# Mutations in an antibody Fv against a CBS domain-containing protein

The binder, an antibody Fv, covered a surface of loops and adjoining helix on a CBS domain-containing protein from Bacteroidota, where lysines lay beside small hydrophobic patches. All structures and binding outcomes here came from computation, not experiment.

Target: MNEPISSIMTKKVVTVRPQDTLEVVKDILFFKHVHHIPVVEGHTLVGIITSFDLVRLGRCQDEYKQVKVSEVMTTKVATLGPNDKIGAAAEVFLENLFHGLPIVNEDRDLVGIITTHDVLKYEFHKEYPNHKIYWEPV

Starting design: VH: EVTLKESGPALVKPTQTLTLTCTFSGFSISNEPIIGGWIRQPPGKALEWLANIYFDDEKFYNPSLKNRLTISKDTSKNQVVLTMTNMDPVDTATYYCARYRGVSDSVWGQGTMVTVSS VL: DIQMTQSPSSLSASVGDRVTITCLASEDVFFLLAWYQQKPGKAPKLLIYAAFSLYSGVPSRFSGSGSGTDYTLTISSLQPEDFATYYCQQTDSDVETFGGGTKVEIK

Backbone model:
């Protein structure tokens, strides 16, 4: 796990803005099959919003057009850098219940996202390079 | 304001190597998590993606052209460079450079026409 | 790589008409689809990113919709300045592809 996070992270990240509505968030989470959406102002990371945040809100889905991302998002966000080691991400995931980490540069610009799935896939292929799993990853 | 400008020869002979340079103004590519790309468009035809270079120097090429293309960046000159070998008249096109930041932003240069003929 | 089939290849419409343009991907592109407008002699300009998000400064008459492999660009009321060629682009794959384009002509 001494390779940089940038080698396995997702670099084309779908994001939302603080002023976007939860309707947009719902659409992305439902059709993208992701659980974590970074919130940015321009390119600067300012928060994260998850499917759990929508559930925890306790409102009907038809009310989502009236609620802004800024009202629900988490602003104290754990992050790592693209040159940090994959092992550092693994340690953060093992110590915490969240499954996605925004990756930021020194200016706090969002440069990627790494998930528990990315780390697991990396470790599995490293240990079993010739093993063909029951389904092909997407 | 971010702007991009393509530069290179307007006329190239068959078999020669084309080198195109994209110069960025209004930001530094060494400090930004961007994707630099090249796209071409033959006269009256559709856009065709050629290559991308990521901020961490990862590179991707159009598979039909990958043996002829090399993309690189020169952070000291704030430039992204495309080299295309063995030019042929069918490669006559307008060549655009573009900068992507995430999926939500793209800025294109005005394009440069390259004619390949004897 | 992912094939993008854009239809129609051209259309003629009057000012005020509702225009729809379809882009079909050979496999799911997970909303990583952009729409571009290109006027003659000009570089393409981004209209829609992430399938449905309107780029800054783009008029609200433009909208994007769709999911999976099927995506649509809609112009709710065609204006004279909307006379252009429109392209979809998928960026889900590291090998990116454009649709064949749709030329919108005003009658």
């Amino acid at each position: 796990m001494n390779e940089p996070i940038s080698s396995i992270m997702t670099k084309k990240v779908v994001t939302v803005r603080p002023q976007d509505t939860l309707e947009v968030v719902k659409d992305i989470l439902f059709f993208k099959h992701v659980h974590h959406i970074p919130v940015v102002e321009g390119h600067t990371l300012v928060g994260i919003i998850t499917s759990f945040d929508l559930v925890r809100l306790g409102r009907c889905q038809d009310e989502y057009k009236q609620v802004k991302v800024s009202e629900v998002m988490t602003t104290k966000v754990a992050t790592l850098g693209p040159n940090d080691k994959i092992g550092a991400a693994a340690e953060v995931f093992l110590e915490n219940l969240f499954h996605g980490l925004p990756i930021v540069n020194e200016d706090r610009d969002l440069v990627g996202i790494i998930t528990t799935h990315d780390v697991l896939k990396y470790e599995f292929h490293k240990e079993y390079p010739n093993h063909k799993i029951y389904w092909e990853p997407v | 304001e971010v702007t991009l400008k393509e530069s290179g020869p307007a006329l190239v002979k068959p078999t020669q190597t084309l080198t195109l340079t994209c110069t960025f103004s209004g930001f530094s590519i060494s400090n930004e998590p961007i994707i630099g790309g090249w796209i071409r468009q033959p006269p009256g035809k559709a856009l065709e993606w050629l290559a991308n270079i990521y901020f961490d120097d990862e590179k991707f090429y159009n598979p039909s052209l990958k043996n002829r293309l090399t993309i690189s960046k020169d952070t000291s000159k704030n430039q992204v460079v495309l080299t295309m070998t063995n030019m042929d008249p069918v490669d006559t096109a307008t060549y655009y450079c573009a900068r992507y930041r995430g999926v939500s932003d793209s800025v294109w240069g005005q394009g440069t026409m390259v004619t390949v003929s004897s | 790589d992912i094939q993008m089939t854009q239809s129609p290849s051209s259309l003629s419409a009057s000012v005020g008409d509702r225009v729809t343009i379809t882009c079909l991907a050979s496999e799911d592109v997970f909303f990583l689809l952009a729409w571009y407008q290109q006027k003659p002699g000009k570089a393409p300009k981004l209209l829609i990113y992430a399938a449905f998000s309107l780029y800054s400064g783009v008029p609200s008459r433009f909208s994007g919709s769709g999911s999976g492999t099927d995506y649509t660009l809609t112009i709710s009321s065609l204006q004279p300045e909307d006379f252009a060629t429109y392209y979809c682009q998928q960026t889900d794959s590291d090998v990116e592809t454009f649709g064949g384009g749709t030329k919108v002509e005003i009658k």

Binder residues are marked HC (heavy chain) or LC (light chain), and unmarked residues are the target's. Numbering is sequential along each chain and follows no antibody scheme. Each trial modified the current lead, initially the starting design.

## Trial 1: HC G102->M/V103->N

Predicted binding, given HC G102->M/V103->N, dropped. In CDR-H3, the valine had rested against K12 and V13, while the glycine had no stable partner. The variant could not be placed reliably, and the effects of added bulk and added polarity could not be separated.

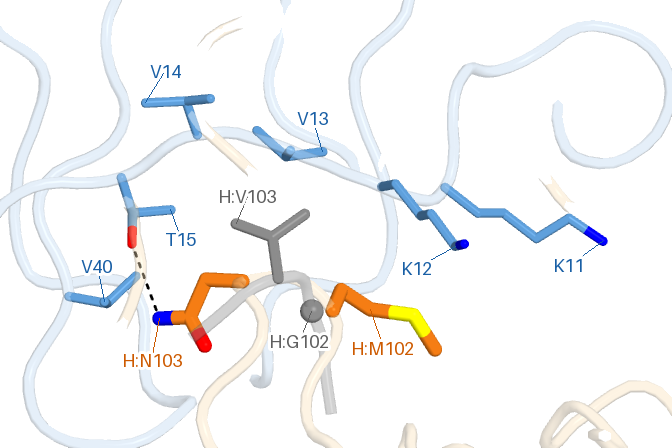
HC G102->M/V103->N near K12 and V13, with old side chains gray, new ones orange and target residues blue. Here and below, any dashes link polar atoms that lie close in one sampled model; the text counts only contacts that most of the models share.

## Trial 2: LC F31->Q

With LC F31->Q, modelled binding suffered. This CDR-L1 phenylalanine had packed against the target's own F31, and the glutamine variant had no dependable pose. A polar amide was probably a poor substitute for the ring.

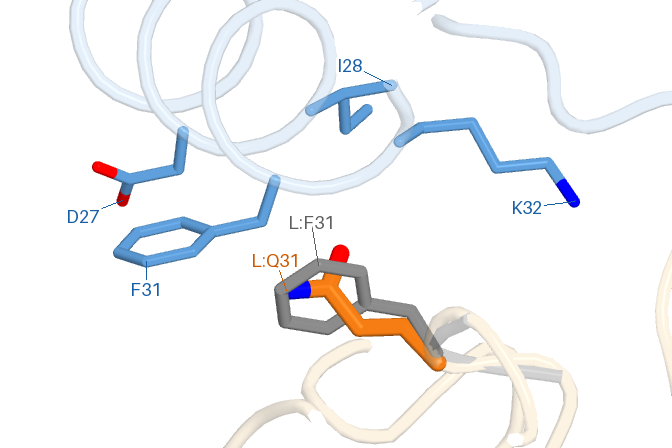
LC F31->Q, overlaid on the earlier pose, near I28 and F31.

## Trial 3: HC E32->P/LC T91->V/LC D92->Y

Once HC E32->P/LC T91->V/LC D92->Y was made, the binder was predicted to bind better and became the current lead. The CDR-H1 glutamate had sat near the like-charged D109, whereas proline packed against P82 and V111 and formed a backbone hydrogen bond with N105. In CDR-L3, valine kept the backbone hydrogen bond to K12, and tyrosine grazed K12 where aspartate had made no lasting contact. Elsewhere, HC F55 reached S6 and HC D105 engaged H43. Trading repulsion for packing plausibly helped, but no mutation was isolated.

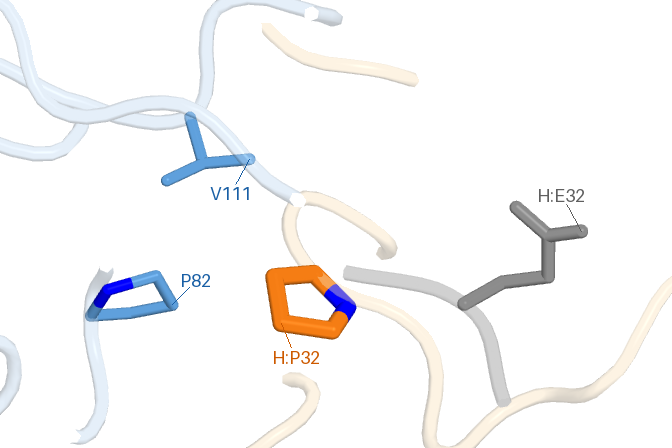
HC E32->P near P82 and V111, with the old binder overlaid on the new pose.

## Trial 4: HC P33->G

Predicted binding stayed about level with HC P33->G, which was not kept. Glycine lost most of this CDR-H1 proline's contact with V111, and HC P32 let go of N105 and V111. The contacts did not explain why this cost so little.

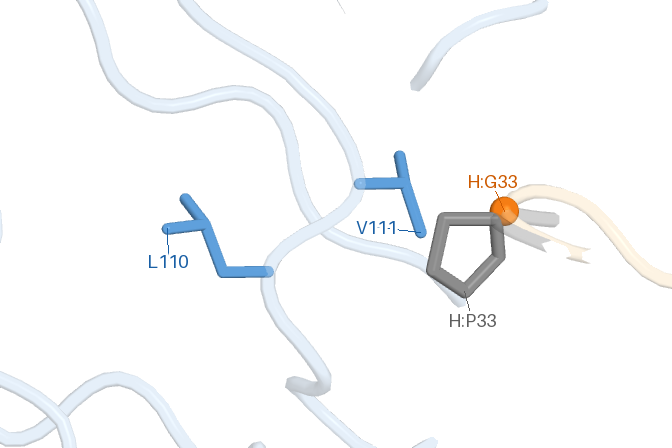
HC P33->G beside L110 and V111.

## Trial 5: HC Y54->K/D56->K

For HC Y54->K/D56->K, computed binding suffered badly. In CDR-H2, the tyrosine had packed against K11 and the aspartate had formed a salt bridge with it. No reliable pose emerged, possibly because the new lysines repelled K11.

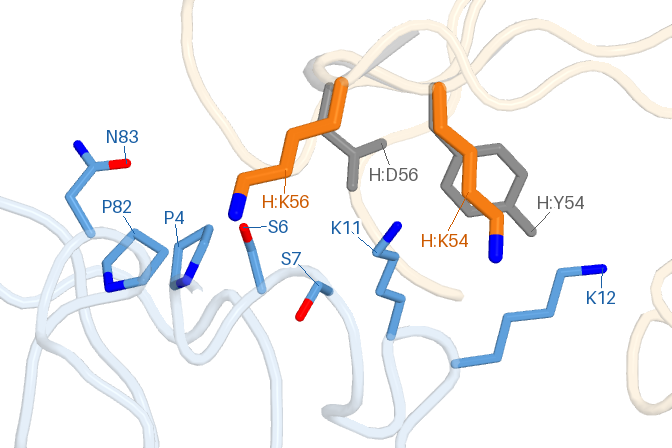
HC Y54->K/D56->K, overlaid on the earlier pose, near K11 and K12.

## Trial 6: HC Y54->L/LC F31->Y/LC D94->G

With HC Y54->L/LC F31->Y/LC D94->G, the binder was expected to bind far worse. HC Y54 had lain against K11, LC F31 against V14, D27 and I28, and LC D94 had brushed K12. The variant's placement was uncertain, and no single mutation could be blamed.

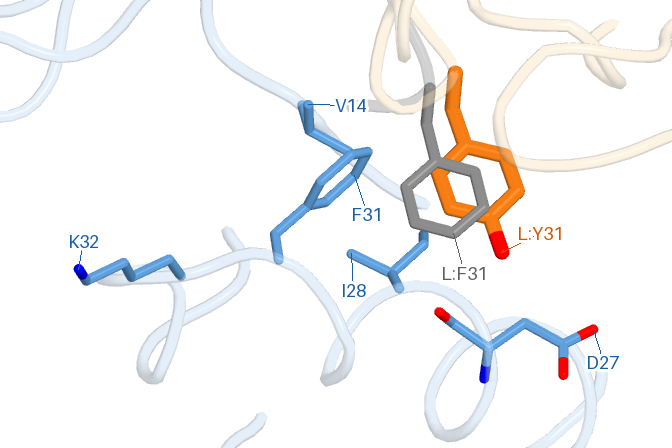
LC F31->Y near V14, D27 and I28.

## Trial 7: HC P32->K/HC F55->M/LC F31->K

Predicted binding, given HC P32->K/HC F55->M/LC F31->K, fell steeply. The replaced rings had packed on separate patches: HC P32 around V111, HC F55 around M9 and LC F31 around I28. No trustworthy pose remained, perhaps because lysines suited such nonpolar partners poorly.

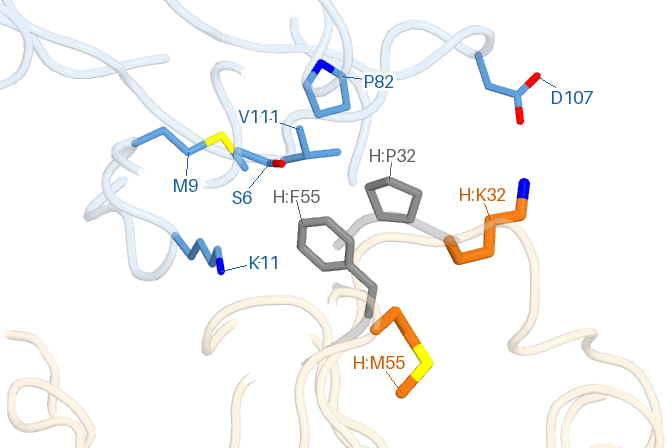
HC P32->K/F55->M, overlaid on the earlier pose, near M9, P82 and V111.

## Trial 8: HC F55->W

With HC F55->W, modelled binding improved, and the variant became the current lead. This CDR-H2 position kept M9 and K11 but lost S6. No new partner explained the gain, although the larger indole may have covered those long side chains more fully.

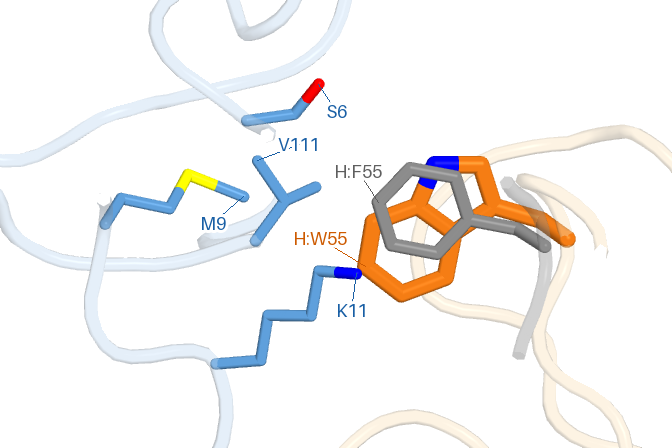
HC F55->W among S6, M9, K11 and V111.

## Trial 9: HC R101->Q/LC L32->V

After HC R101->Q/LC L32->V, the binder was predicted to bind about equally well, and the current lead stood. In CDR-H3, glutamine replaced the salt bridge to D109 with a hydrogen bond, stayed against H43 and added a backbone hydrogen bond there. In CDR-L1, valine only skimmed V14, where leucine had packed against K12 and V14. Contacts gained and lost elsewhere may have balanced out.

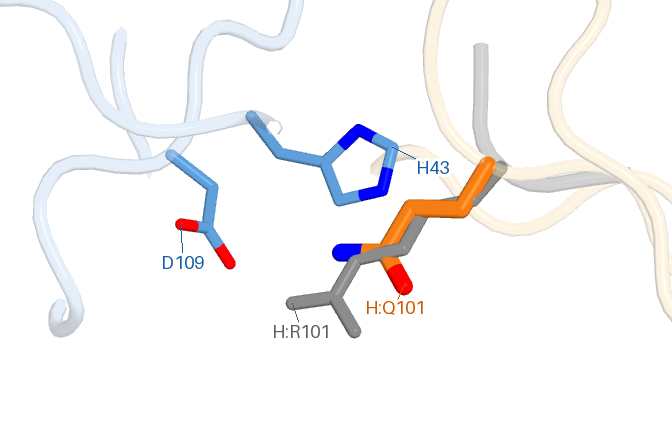
HC R101->Q beside H43 and D109.

## Trial 10: HC P33->G/LC D94->N

Computed binding, given HC P33->G/LC D94->N, stayed roughly level, and neither mutation was kept. Glycine again loosened the contact of CDR-H1 with V111. In CDR-L3, asparagine touched K12 as lightly as aspartate had, suggesting that this charge mattered little.

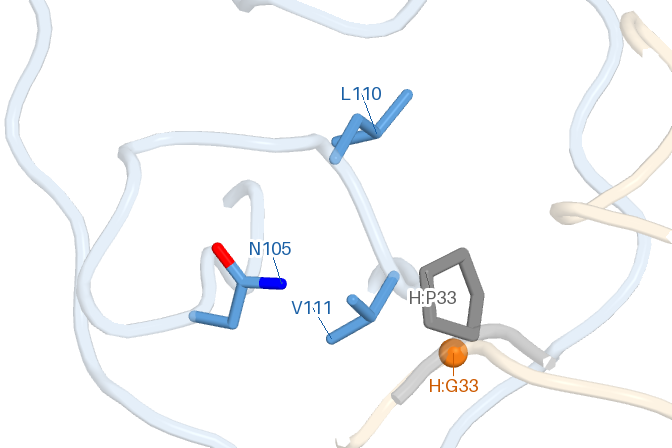
HC P33->G near N105, L110 and V111.

## Trial 11: HC G102->M

For HC G102->M alone, predicted binding suffered. Methionine reached V13, L110 and V111, where glycine had no stable contact, and HC R101 gained a hydrogen bond to H43. These gains did not account for the decline; CDR-H3 may have needed glycine's small size or backbone freedom.

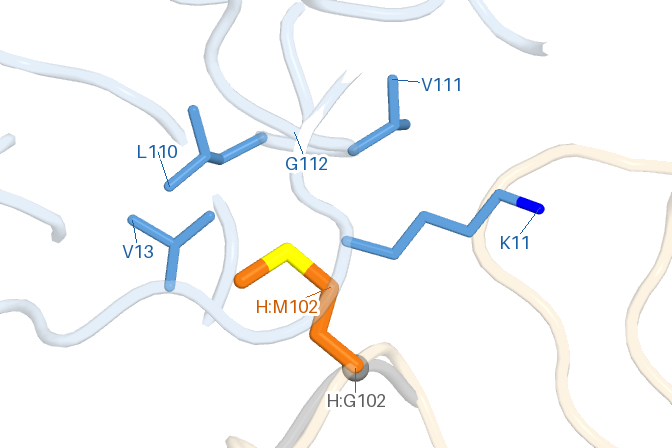
HC G102->M near V13, L110 and V111.

## Trial 12: HC D56->W/HC R101->L/LC F30->W

Once HC D56->W/HC R101->L/LC F30->W was made, the binder was expected to bind far worse. The HC mutations removed the charges that had paired with K11 and D109, while the LC mutation enlarged a CDR-L1 ring seated against V14, F31 and V34. The complex could not be modelled with confidence, and either lost salt bridges or crowding could have contributed.

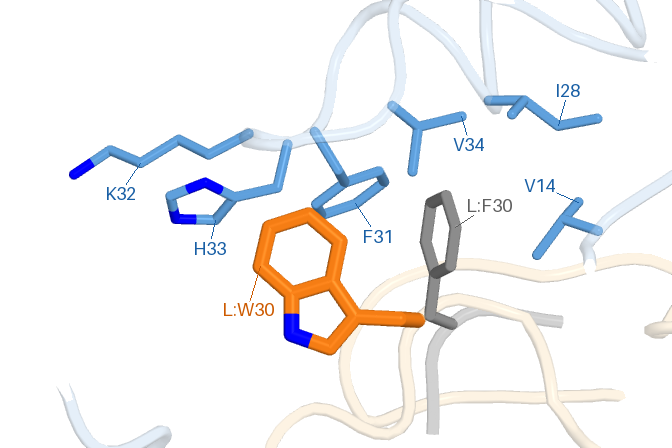
LC F30->W near V14, F31 and V34.

## Trial 13: LC F31->V/L32->W

Predicted binding dropped sharply with LC F31->V/L32->W. Valine lost the phenylalanine's contacts with D27 and I28, and tryptophan met V13 instead of K12 and V14. LC F52 also left V24 and I28, suggesting that the pair loosened the LC's hold on the target helix.

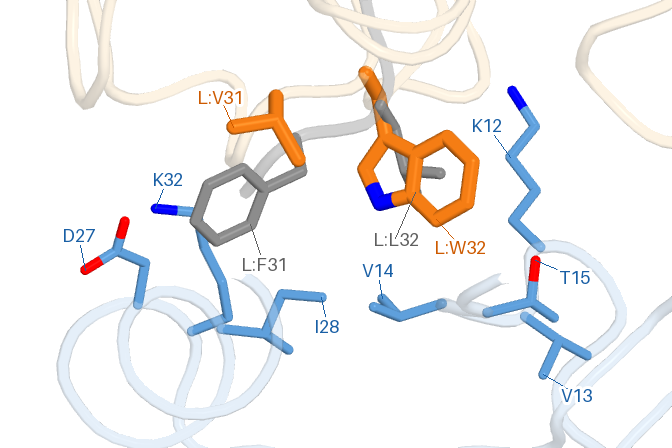
LC F31->V/L32->W near V13, V14, D27 and I28.

## Trial 14: HC E58->D

With HC E58->D, modelled binding was essentially unaffected, and the mutation was not kept. The shorter CDR-H2 acid preserved the salt bridge to K11, so either length apparently sufficed.

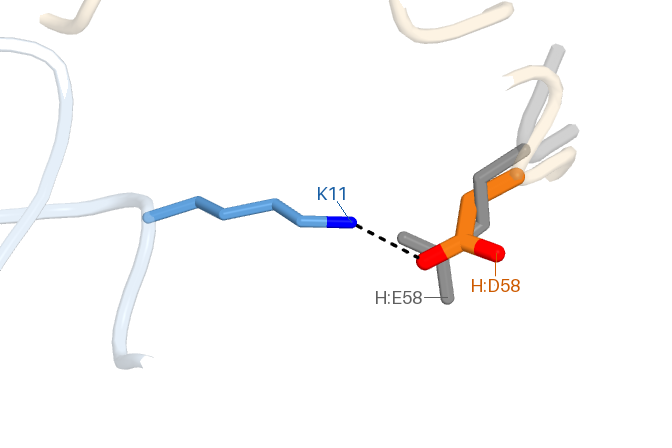
HC E58->D beside K11.

## Trial 15: HC P32->L

After HC P32->L, the binder was predicted to bind far worse. Proline had engaged P82, N105 and V111, whereas the leucine variant had no reliable pose. Since leucine is also nonpolar, proline's compact shape or backbone restraint was probably what mattered.

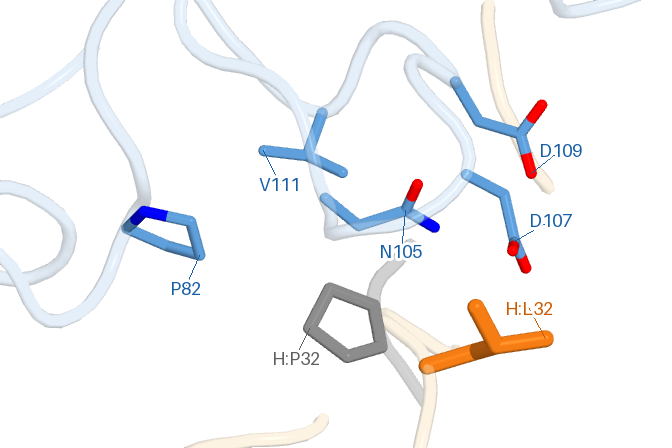
HC P32->L, overlaid on the earlier pose, near P82, N105 and V111.

## Trial 16: HC W55->F/LC L32->Y/LC S53->R

Computed binding, given HC W55->F/LC L32->Y/LC S53->R, stayed about level, leaving the current lead in place. Phenylalanine exchanged M9 for S6. Tyrosine kept leucine's partners, reached K32 and hydrogen-bonded to the K12 backbone. In CDR-L2, arginine paired with D20 but pressed against the like-charged R17, which serine had only grazed. The LC changes may have offset the loss of tryptophan.

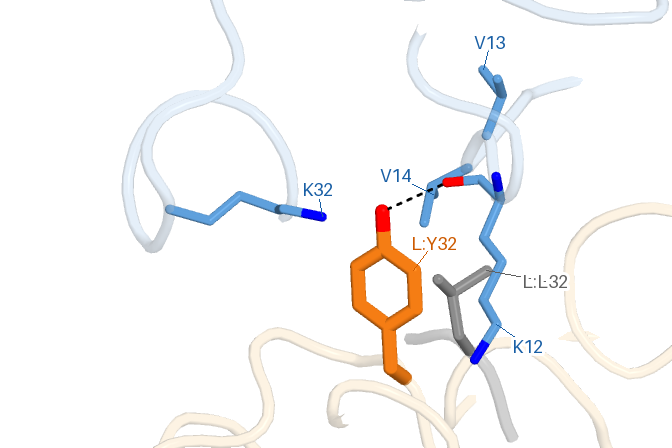
LC L32->Y near K12, V14 and K32.

## Trial 17: LC F31->Y/F52->K

For LC F31->Y/F52->K, predicted binding improved, and both mutations were kept. Tyrosine held I28 and traded D27 for V24. In CDR-L2, lysine lightly touched R17, D20 and V24, where phenylalanine had packed against V24 and I28. Elsewhere, HC W55 gained V111 and LC F30 gained K32, while HC R101 lost its D109 salt bridge and hydrogen-bonded to H43. The interface may have settled into a better fit, but neither mutation could be credited alone.

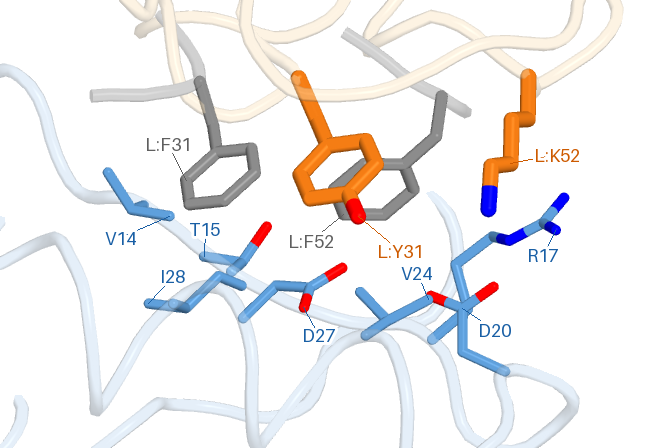
LC F31->Y/F52->K near R17, D20, V24 and I28.

## HC E32->P/F55->W with LC F31->Y/F52->K/T91->V/D92->Y

The best design combined the mutations of trials 3, 8 and 17. It was predicted to bind far better than the start, with moderate confidence in its modelled interface.

Final design: VH: EVTLKESGPALVKPTQTLTLTCTFSGFSISNPPIIGGWIRQPPGKALEWLANIYWDDEKFYNPSLKNRLTISKDTSKNQVVLTMTNMDPVDTATYYCARYRGVSDSVWGQGTMVTVSS VL: DIQMTQSPSSLSASVGDRVTITCLASEDVFYLLAWYQQKPGKAPKLLIYAAKSLYSGVPSRFSGSGSGTDYTLTISSLQPEDFATYYCQQVYSDVETFGGGTKVEIK

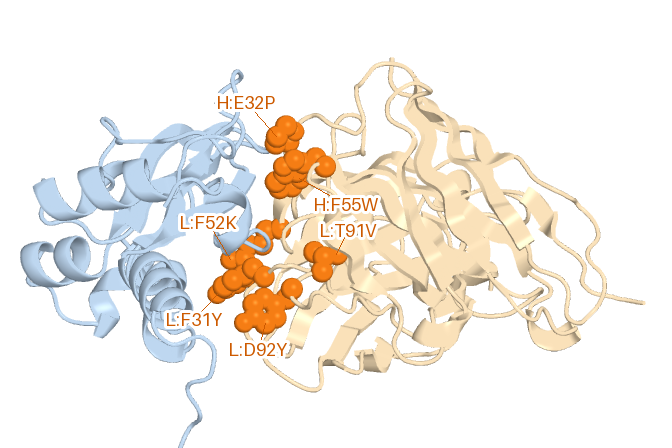
The whole final complex, with the target pale blue, the binder pale orange and side chains that differ from the start as orange spheres.

The predictions favored acids and aromatic rings around the target's lysines. HC D56 and HC E58 paired with K11, while HC Y54 and HC W55 packed against it, the tryptophan also covering M9 and V111. K12 was held by LC E96, HC V103 and a backbone hydrogen bond from LC V91, and K32 by LC Y92 and LC F30. Also favored were proline at HC 32, against P82 and V111, glycine at HC 102, and an aromatic ring at LC 31, against the helix bearing V24 and I28.

The predictions argued directly against leucine at HC 32, methionine at HC 102 and glutamine at LC 31. Less directly, because those mutations came in groups, they argued against putting positive charge opposite K11 or removing HC Y54 or HC D56.